Q: The target is a DUF4219 domain-containing protein from Puccinia, and the binder is a nanobody. What kind of surface does the binder cover?
Target sequence: MSSDSDSSDDKSSNRFEKLTTSNWVSWKSRFMLDLKSQGLQCLFDDEWVDKDENKEKLARRNCKALKLLYQTVQEDLHNDILANDTSFVDAYDALASTCGQDSVIVNILPNLKVPILA
Starting nanobody: QVQLQESGGGLVQAGSSLRLACAATGSFTSILLIGWYRQAPGKQRGMVAIIYGGRPARYADSVKGRFTISRDNAKNTVYLQMNSLKPEDTATYYCHAIVTGADADLFDYDDYWGQGTQVTVSS

A model of the two together, with the target as the first chain:
Amino acid sequence: MSSDSDSSDDKSSNRFEKLTTSNWVSWKSRFMLDLKSQGLQCLFDDEWVDKDENKEKLARRNCKALKLLYQTVQEDLHNDILANDTSFVDAYDALASTCGQDSVIVNILPNLKVPILA
Amino acid sequence: QVQLQESGGGLVQAGSSLRLACAATGSFTSILLIGWYRQAPGKQRGMVAIIYGGRPARYADSVKGRFTISRDNAKNTVYLQMNSLKPEDTATYYCHAIVTGADADLFDYDDYWGQGTQVTVSS
Repeated sequence: MSSDSDSSDDKSSNRFEKLTTSNWVSWKSRFMLDLKSQGLQCLFDDEWVDKDENKEKLARRNCKALKLLYQTVQEDLHNDILANDTSFVDAYDALASTCGQDSVIVNILPNLKVPILA
Repeated sequence: QVQLQESGGGLVQAGSSLRLACAATGSFTSILLIGWYRQAPGKQRGMVAIIYGGRPARYADSVKGRFTISRDNAKNTVYLQMNSLKPEDTATYYCHAIVTGADADLFDYDDYWGQGTQVTVSS
């Protein structure tokens, strides 16, 4: 058995492509799974945030989620969204606005024949 | 350091309104959460209203529809408009803030409380 220091992988270790303006849906699905696996989805849970006993955890988990966001978002999105934001939920919502739902031309053209998905 | 300064408390009659203000001053980069808590004698401190990031404000069930929290980011001040006051709203009201650093790689946070302002509602 060879040394444990050998870091070769039989599988691609890069399973989590960074967020770009073109991959929101797939990135969001994987990011949300990673958030949940680390117990960070509570940052979106209003009832959890409301409890006084959770306020120290709120601050620490906010930092951890921001670090995860930085690690999984392409660098050219860092400066516009994350540089001035210490709130994970605000940074996430800004990225959602930039990358996920900004196809305004498709959604606002009047008299488009294609029915909207509800 | 950050200092939270409450104002606007007082003695009022049931059905009246009051507006509390909490001014945050000092060196900090961002406020993650800010709001109002209250404590009546012999009771635990409880959340009244909070603002968390840019999300809609949250309220305790006992004050929904009567109290409104608002924020003036230019003045680093949060307000609590308290309408239709009841004797059970009698408490010391505390401003609370969680302040964080701007850089996710150099996370730092502090938790601050004001000294409190008394609200007394007589029947």

A: It covers a mostly helical face where acidic residues ring a greasy patch. Asp46, Asp50, Asp52, Glu56, Asp90 and Asp93 supply negative charge, Leu58, Ala59, Cys63, Leu66 and Val89 supply the grease, and Thr86 and Ser87 sit in a loop at one edge. Every pose and every ranking here is computed from modelled complexes of the two proteins; none is a laboratory measurement. Residues are counted straight along each chain. In the starting model, the binder's Arg45, Arg55 and Arg58 pair with target acids, while Tyr52, Phe107 and Tyr109 cover much of the rest. This design is the first current lead.

Q: Take arginine 58 to proline, in CDR2, together with threonine 100 to aspartate, in CDR3.

A: This variant is predicted to destabilize the complex severely, so the current lead stays. Arg58 forms a salt bridge with the target's Asp50 and also lies against Asp46, whereas Thr100 only grazes Thr86. The model finds no trustworthy placement for the variant, so its new contacts can't be read. Proline has no charge to offer those acids, which may explain part of the loss, but the two substitutions are not separated.

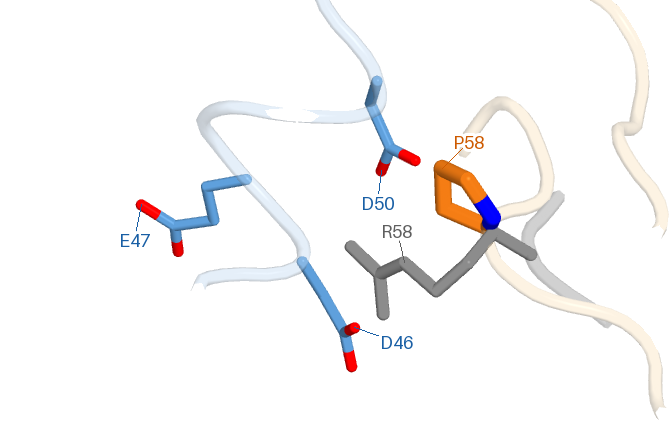
Arginine 58 to proline, with the old side chain in gray, the new one in orange and the target's Asp46, Glu47 and Asp50 in blue, laid onto the earlier pose. Throughout, dashed lines are the polar contacts of just the one model drawn; a bond that most other predictions lack is treated as absent in the text.

Q: What about tyrosine 52 to arginine in CDR2 with isoleucine 98 to phenylalanine in CDR3?

A: It is a far poorer predicted binder than the current lead. Tyr52 reaches into the target's greasy patch, touching Val49, Leu58 and Val89, and hydrogen-bonds to the backbone of Leu43. Ile98 rests on Lys55. No reliable pose emerges for the variant. A charged arginine probably suits the greasy surroundings of position 52 badly, though phenylalanine 98 could share the blame.

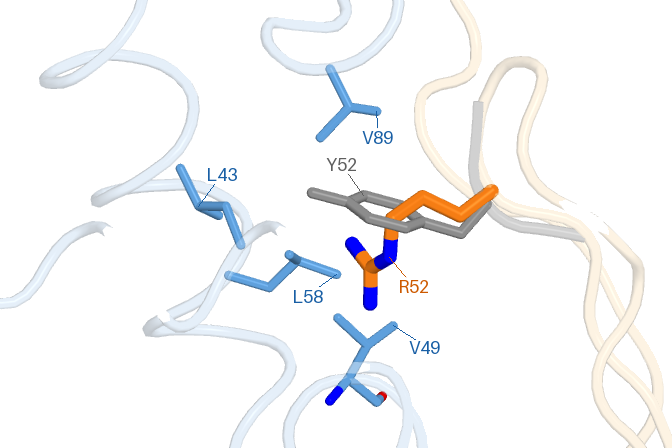
Tyrosine 52 to arginine beside the target's Leu43, Val49, Leu58 and Val89, laid onto the earlier pose.

Q: Now threonine 100 to aspartate again, this time with phenylalanine 107 to isoleucine, both in CDR3.

A: The complex is predicted to be strongly destabilized, and the lead is unchanged. Phe107 covers the target's Ala59, Arg60 and Cys63, while Thr100 has only its marginal touch on Thr86. The variant's interface can't be modelled with confidence. Isoleucine is greasy but smaller and not aromatic, so it may cover less of that surface. Aspartate 100 has now appeared in two failing pairs, never alone, so its own effect remains open.

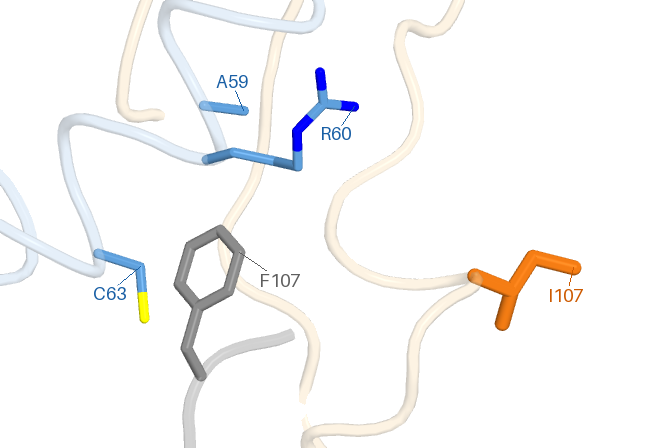
Phenylalanine 107 to isoleucine beside the target's Ala59, Arg60 and Cys63, laid onto the earlier pose.

Q: Next, leucine 33 to isoleucine in CDR1 and isoleucine 98 to arginine in CDR3.

A: This variant, too, is predicted to destabilize the complex by a large margin. Leu33 and Ile98 both lie against the target's Lys55 in the current lead, and the variant has no dependable pose to compare. Arginine 98 would bring a positive charge towards that lysine, a likely source of repulsion. Leucine to isoleucine is the milder change, but the pair doesn't show how much it matters.

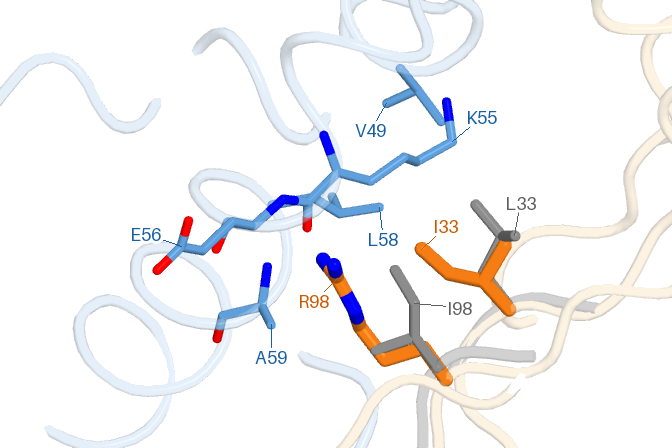
Leucine 33 to isoleucine and isoleucine 98 to arginine near the target's Val49, Lys55, Glu56, Leu58 and Ala59, laid onto the earlier pose.

Q: Consider alanine 104 to glutamate with aspartate 111 to threonine, both in CDR3.

A: This one is a better predicted binder, and it becomes the current lead with both substitutions carried forward. Alanine 104 touches the target's Tyr70; glutamate 104 has no lasting contact. Aspartate 111 touches nothing steadily, while threonine 111 settles against Lys55 and Glu56. The whole pose shifts: Tyr37 gains a hydrogen bond to the backbone of Asp50, and Arg58 adds a salt bridge with Asp46, while Arg55 loses Val89. Removing a negative charge near Glu56 may help, but the gain belongs to the pair.

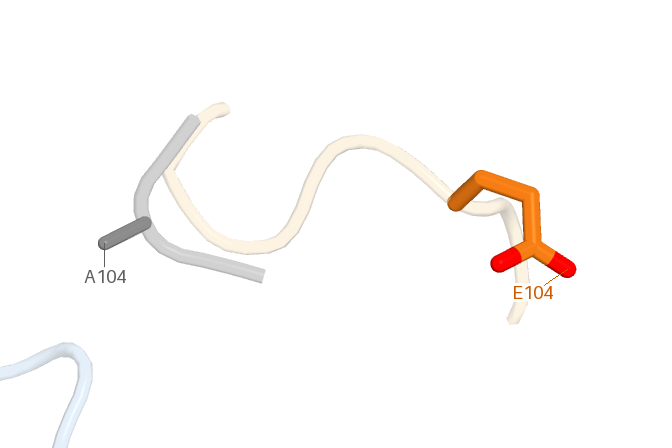
Alanine 104 to glutamate, with the old binder laid onto the new pose and no target residue close enough to be drawn.

Q: From that lead, try tyrosine 52 to threonine and arginine 58 to serine, both in CDR2.

A: The variant is predicted to bind far less well, so the lead holds. Tyr52 still touches Val49, Leu58 and Val89 and bonds to the backbone of Leu43, and Arg58 now pairs with both Asp46 and Asp50. The replacements yield no believable pose. Both are small and uncharged, so the likely cost is lost greasy cover at 52 and lost charge pairing at 58, in unknown proportions.

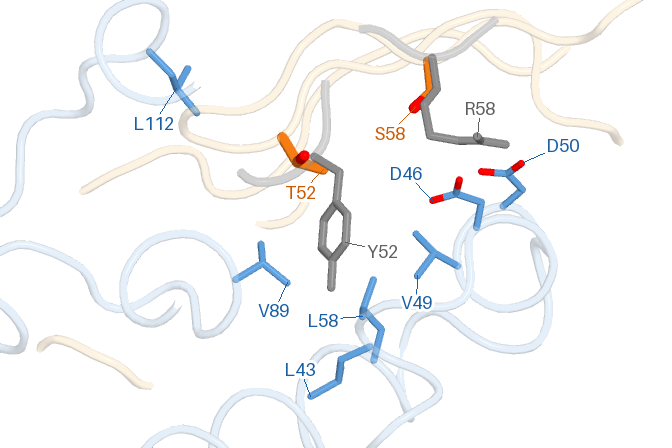
Tyrosine 52 to threonine and arginine 58 to serine near the target's Leu43, Asp46, Val49, Asp50, Leu58, Val89 and Leu112, laid onto the earlier pose.

Q: How does serine 30 to phenylalanine fare with leucine 32 to histidine, both in CDR1?

A: Much worse than the current lead, by prediction. Ser30 hydrogen-bonds to the target's Thr86, and Leu32 lies against Asn62 and Ser87. With the substitutions in place, the model can't settle the interface. Phenylalanine's side chain can't hydrogen-bond as serine's can, which may contribute; the role of histidine 32 is not isolated.

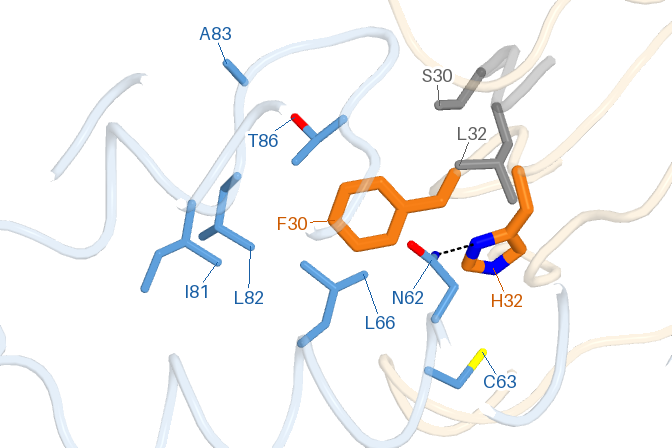
Serine 30 to phenylalanine and leucine 32 to histidine near the target's Asn62, Cys63, Leu66, Ile81, Leu82, Ala83 and Thr86.

Q: And aspartate 105 to glycine in CDR3, on its own?

A: Its predicted binding is essentially level with the current lead, which stays in place. Neither aspartate nor glycine makes a steady contact with the target here. Arg55 regains its touch on Val89, but that brings no clear benefit. The simplest inference is that this side chain matters little to the interface.

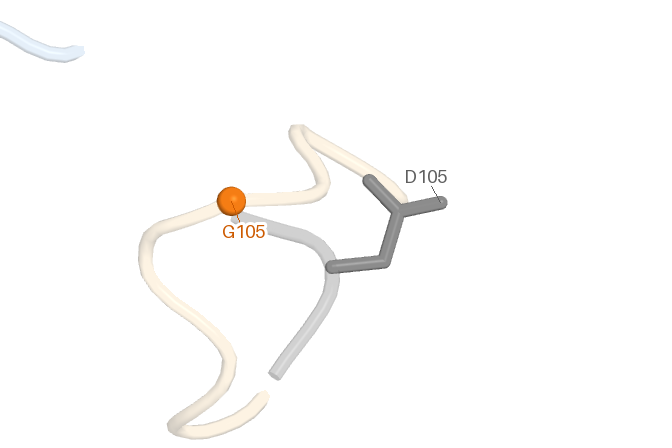
Aspartate 105 to glycine, with the old binder laid onto the new pose and no target residue close enough to be drawn.

Q: Proline 56 to isoleucine in CDR2, also alone?

A: This is a poorer predicted binder, though not among the most drastic failures. Neither side chain touches the target steadily, so the change shows up elsewhere: Ile98 leaves Lys55, and Tyr109 gives up Thr86, including a hydrogen bond, while gaining Cys63. Those losses fit the drop, but the contacts don't show how residue 56 causes them.

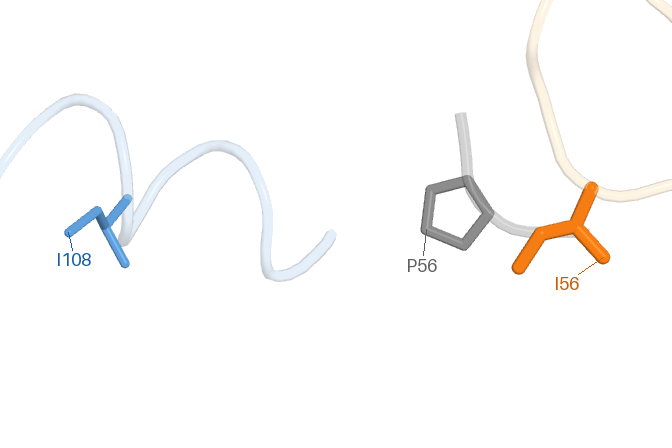
Proline 56 to isoleucine, with the target's Ile108 drawn.

Q: Serine 30 to isoleucine in CDR1, combined with tyrosine 52 to leucine in CDR2?

A: The pair is predicted to destabilize the complex heavily. Isoleucine 30 trades the hydrogen bond with Thr86 for a place against Asp85, and leucine 52 keeps only Leu58 of tyrosine's contacts. The pose shifts, and the salt bridge between the binder's Arg45 and the target's Asp52 disappears. Leucine is greasy enough for this patch but has no hydroxyl for hydrogen bonding, a plausible part of the loss.

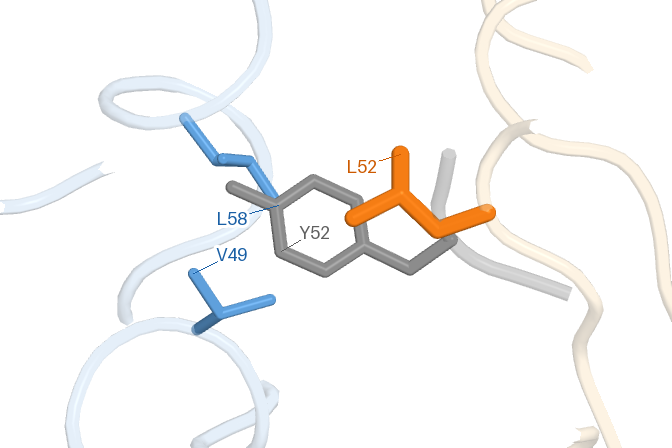
Tyrosine 52 to leucine beside the target's Val49 and Leu58, with the old binder laid onto the new pose.

Q: What follows from leucine 32 to glutamine in CDR1 plus arginine 55 to glutamate in CDR2?

A: A far poorer predicted binder follows, and the lead is retained. Leu32 lies against Asn62 and Ser87, while Arg55 sits at the margin of Phe44, Val89 and Asp90. The variant's own contacts can't be resolved. Glutamate puts negative charge beside an already acidic surface, so repulsion is a reasonable suspicion, with glutamine 32 a possible accomplice.

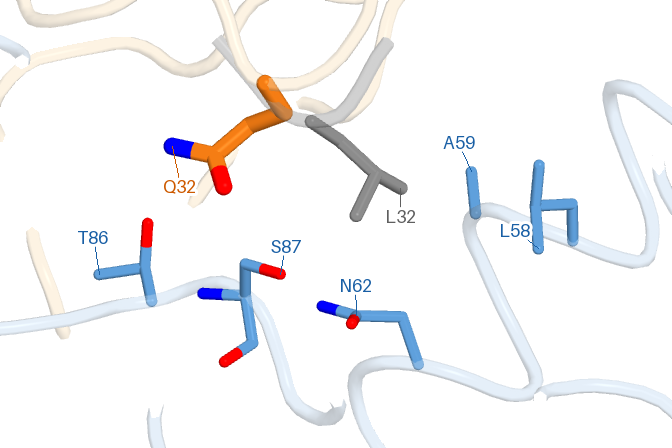
Leucine 32 to glutamine near the target's Leu58, Ala59, Asn62, Thr86 and Ser87, laid onto the earlier pose.

Q: Glycine 54 to lysine in CDR2, as a single substitution?

A: It is predicted to stabilize the complex, and this variant becomes the current lead. The backbone of residue 54 hydrogen-bonds to the target's Asp90 both before and after, but lysine also brings a side chain to lie against that aspartate. Elsewhere, Tyr109 exchanges its hydrogen bond with Thr86 for one with Asn62, and Thr111 gains one with Glu56. A positive side chain beside an acid is the likeliest reason for the gain.

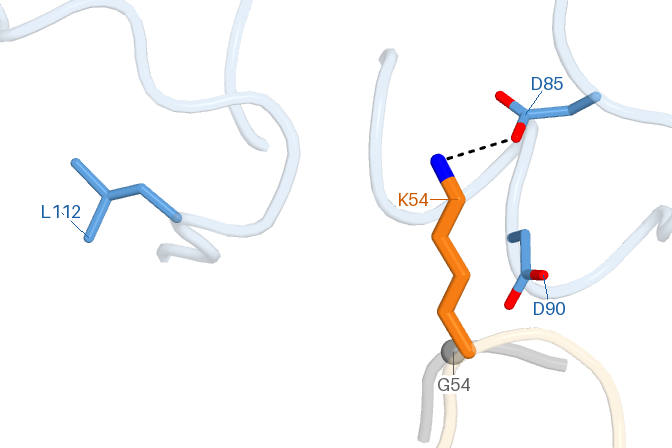
Glycine 54 to lysine near the target's Asp85, Asp90 and Leu112.

Q: With lysine 54 in place, try tyrosine 52 to aspartate in CDR2 and threonine 111 to leucine in CDR3.

A: Predicted binding falls sharply against the current lead. Tyr52 has the same greasy contacts and backbone hydrogen bond as before, and Thr111 both touches and hydrogen-bonds to Glu56. No confident arrangement replaces them. Aspartate is charged where the surroundings are greasy, and leucine can't make threonine's side-chain hydrogen bond; either could contribute.

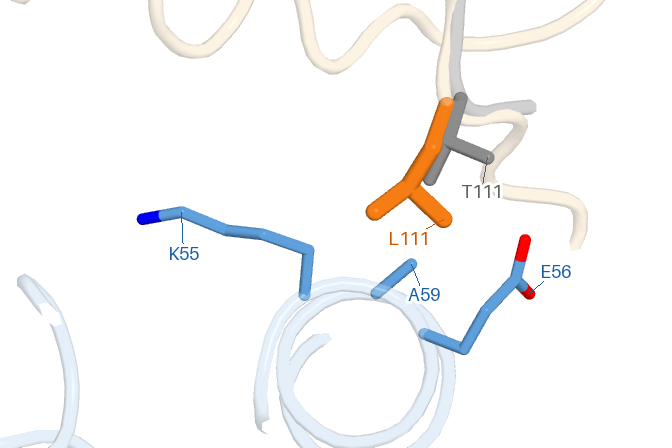
Threonine 111 to leucine near the target's Lys55, Glu56 and Ala59, laid onto the earlier pose.

Q: Threonine 100 to valine in CDR3, by itself?

A: There is no meaningful predicted change, so the lead remains. Threonine 100 has no steady contact in this lead, whereas valine rests on Thr86. One small greasy touch at the edge apparently adds too little to matter.

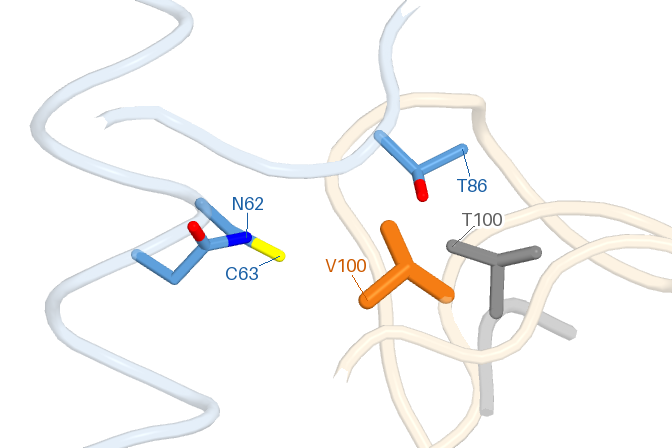
Threonine 100 to valine near the target's Asn62, Cys63 and Thr86.

Q: Finally, tyrosine 52 to tryptophan in CDR2, alone?

A: It is a much poorer predicted binder, and here the loss can be assigned to position 52. Tryptophan still touches Val49 and Leu58 but loses Val89 and the hydrogen bond to the backbone of Leu43. Tyr37 also loses its contacts with Asp50, Asp52 and Lys55. Aromaticity alone evidently isn't enough; the larger side chain may not fit as tyrosine does.

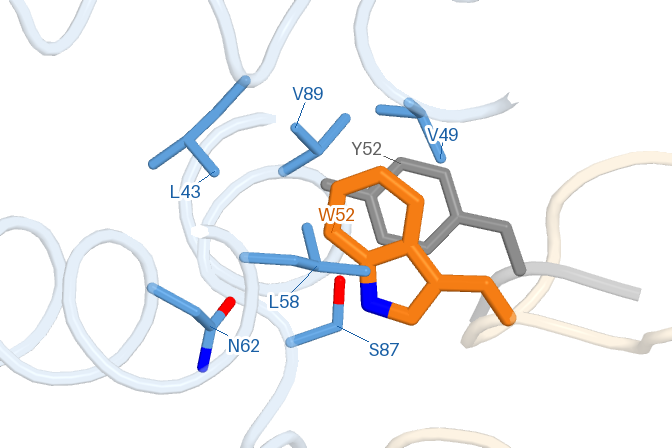
Tyrosine 52 to tryptophan near the target's Leu43, Val49, Leu58, Asn62, Ser87 and Val89.

Q: Which design is best overall, and what does this target want from a binder?

A: The best is the lead carrying glutamate 104, threonine 111 and lysine 54, predicted to bind far better than the start, with moderate confidence in its interface.
Final nanobody: QVQLQESGGGLVQAGSSLRLACAATGSFTSILLIGWYRQAPGKQRGMVAIIYGKRPARYADSVKGRFTISRDNAKNTVYLQMNSLKPEDTATYYCHAIVTGADEDLFDYDTYWGQGTQVTVSS

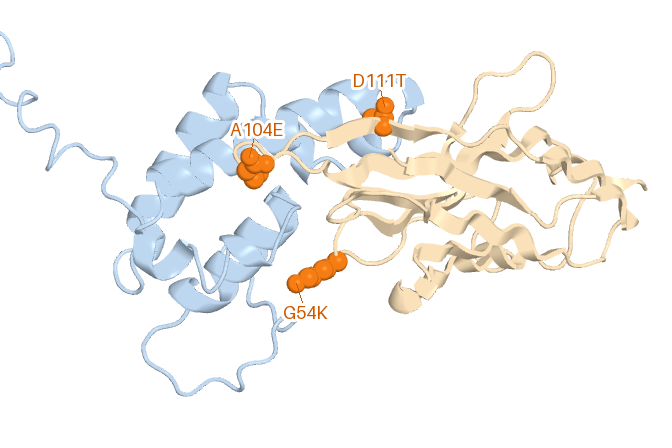
The whole final complex, with the target in pale blue, the binder in pale orange and the side chains that differ from the start as orange spheres.

The predictions favor keeping tyrosine at 52, where it joins greasy contact to a hydrogen bond: arginine, threonine, leucine, aspartate and tryptophan all fare far worse, though only tryptophan is tested alone. They favor positive charge facing the acids, with lysine at 54 the clearest case. Arginines at 45, 55 and 58 pair with acids in the final model, but 45 is never varied, and 55 and 58 change only in pairs. A broad aromatic at 107, a greasy leucine at 32 and a small polar serine at 30 look sensible on the same paired evidence. Threonine at 111 suits the spot beside Glu56, though its share of the gain is unproven. Position 105 tolerates glycine and 100 tolerates valine, while proline 56 is better left alone. What to avoid is negative charge facing the acids, positive charge near Lys55, and loss of tyrosine 52.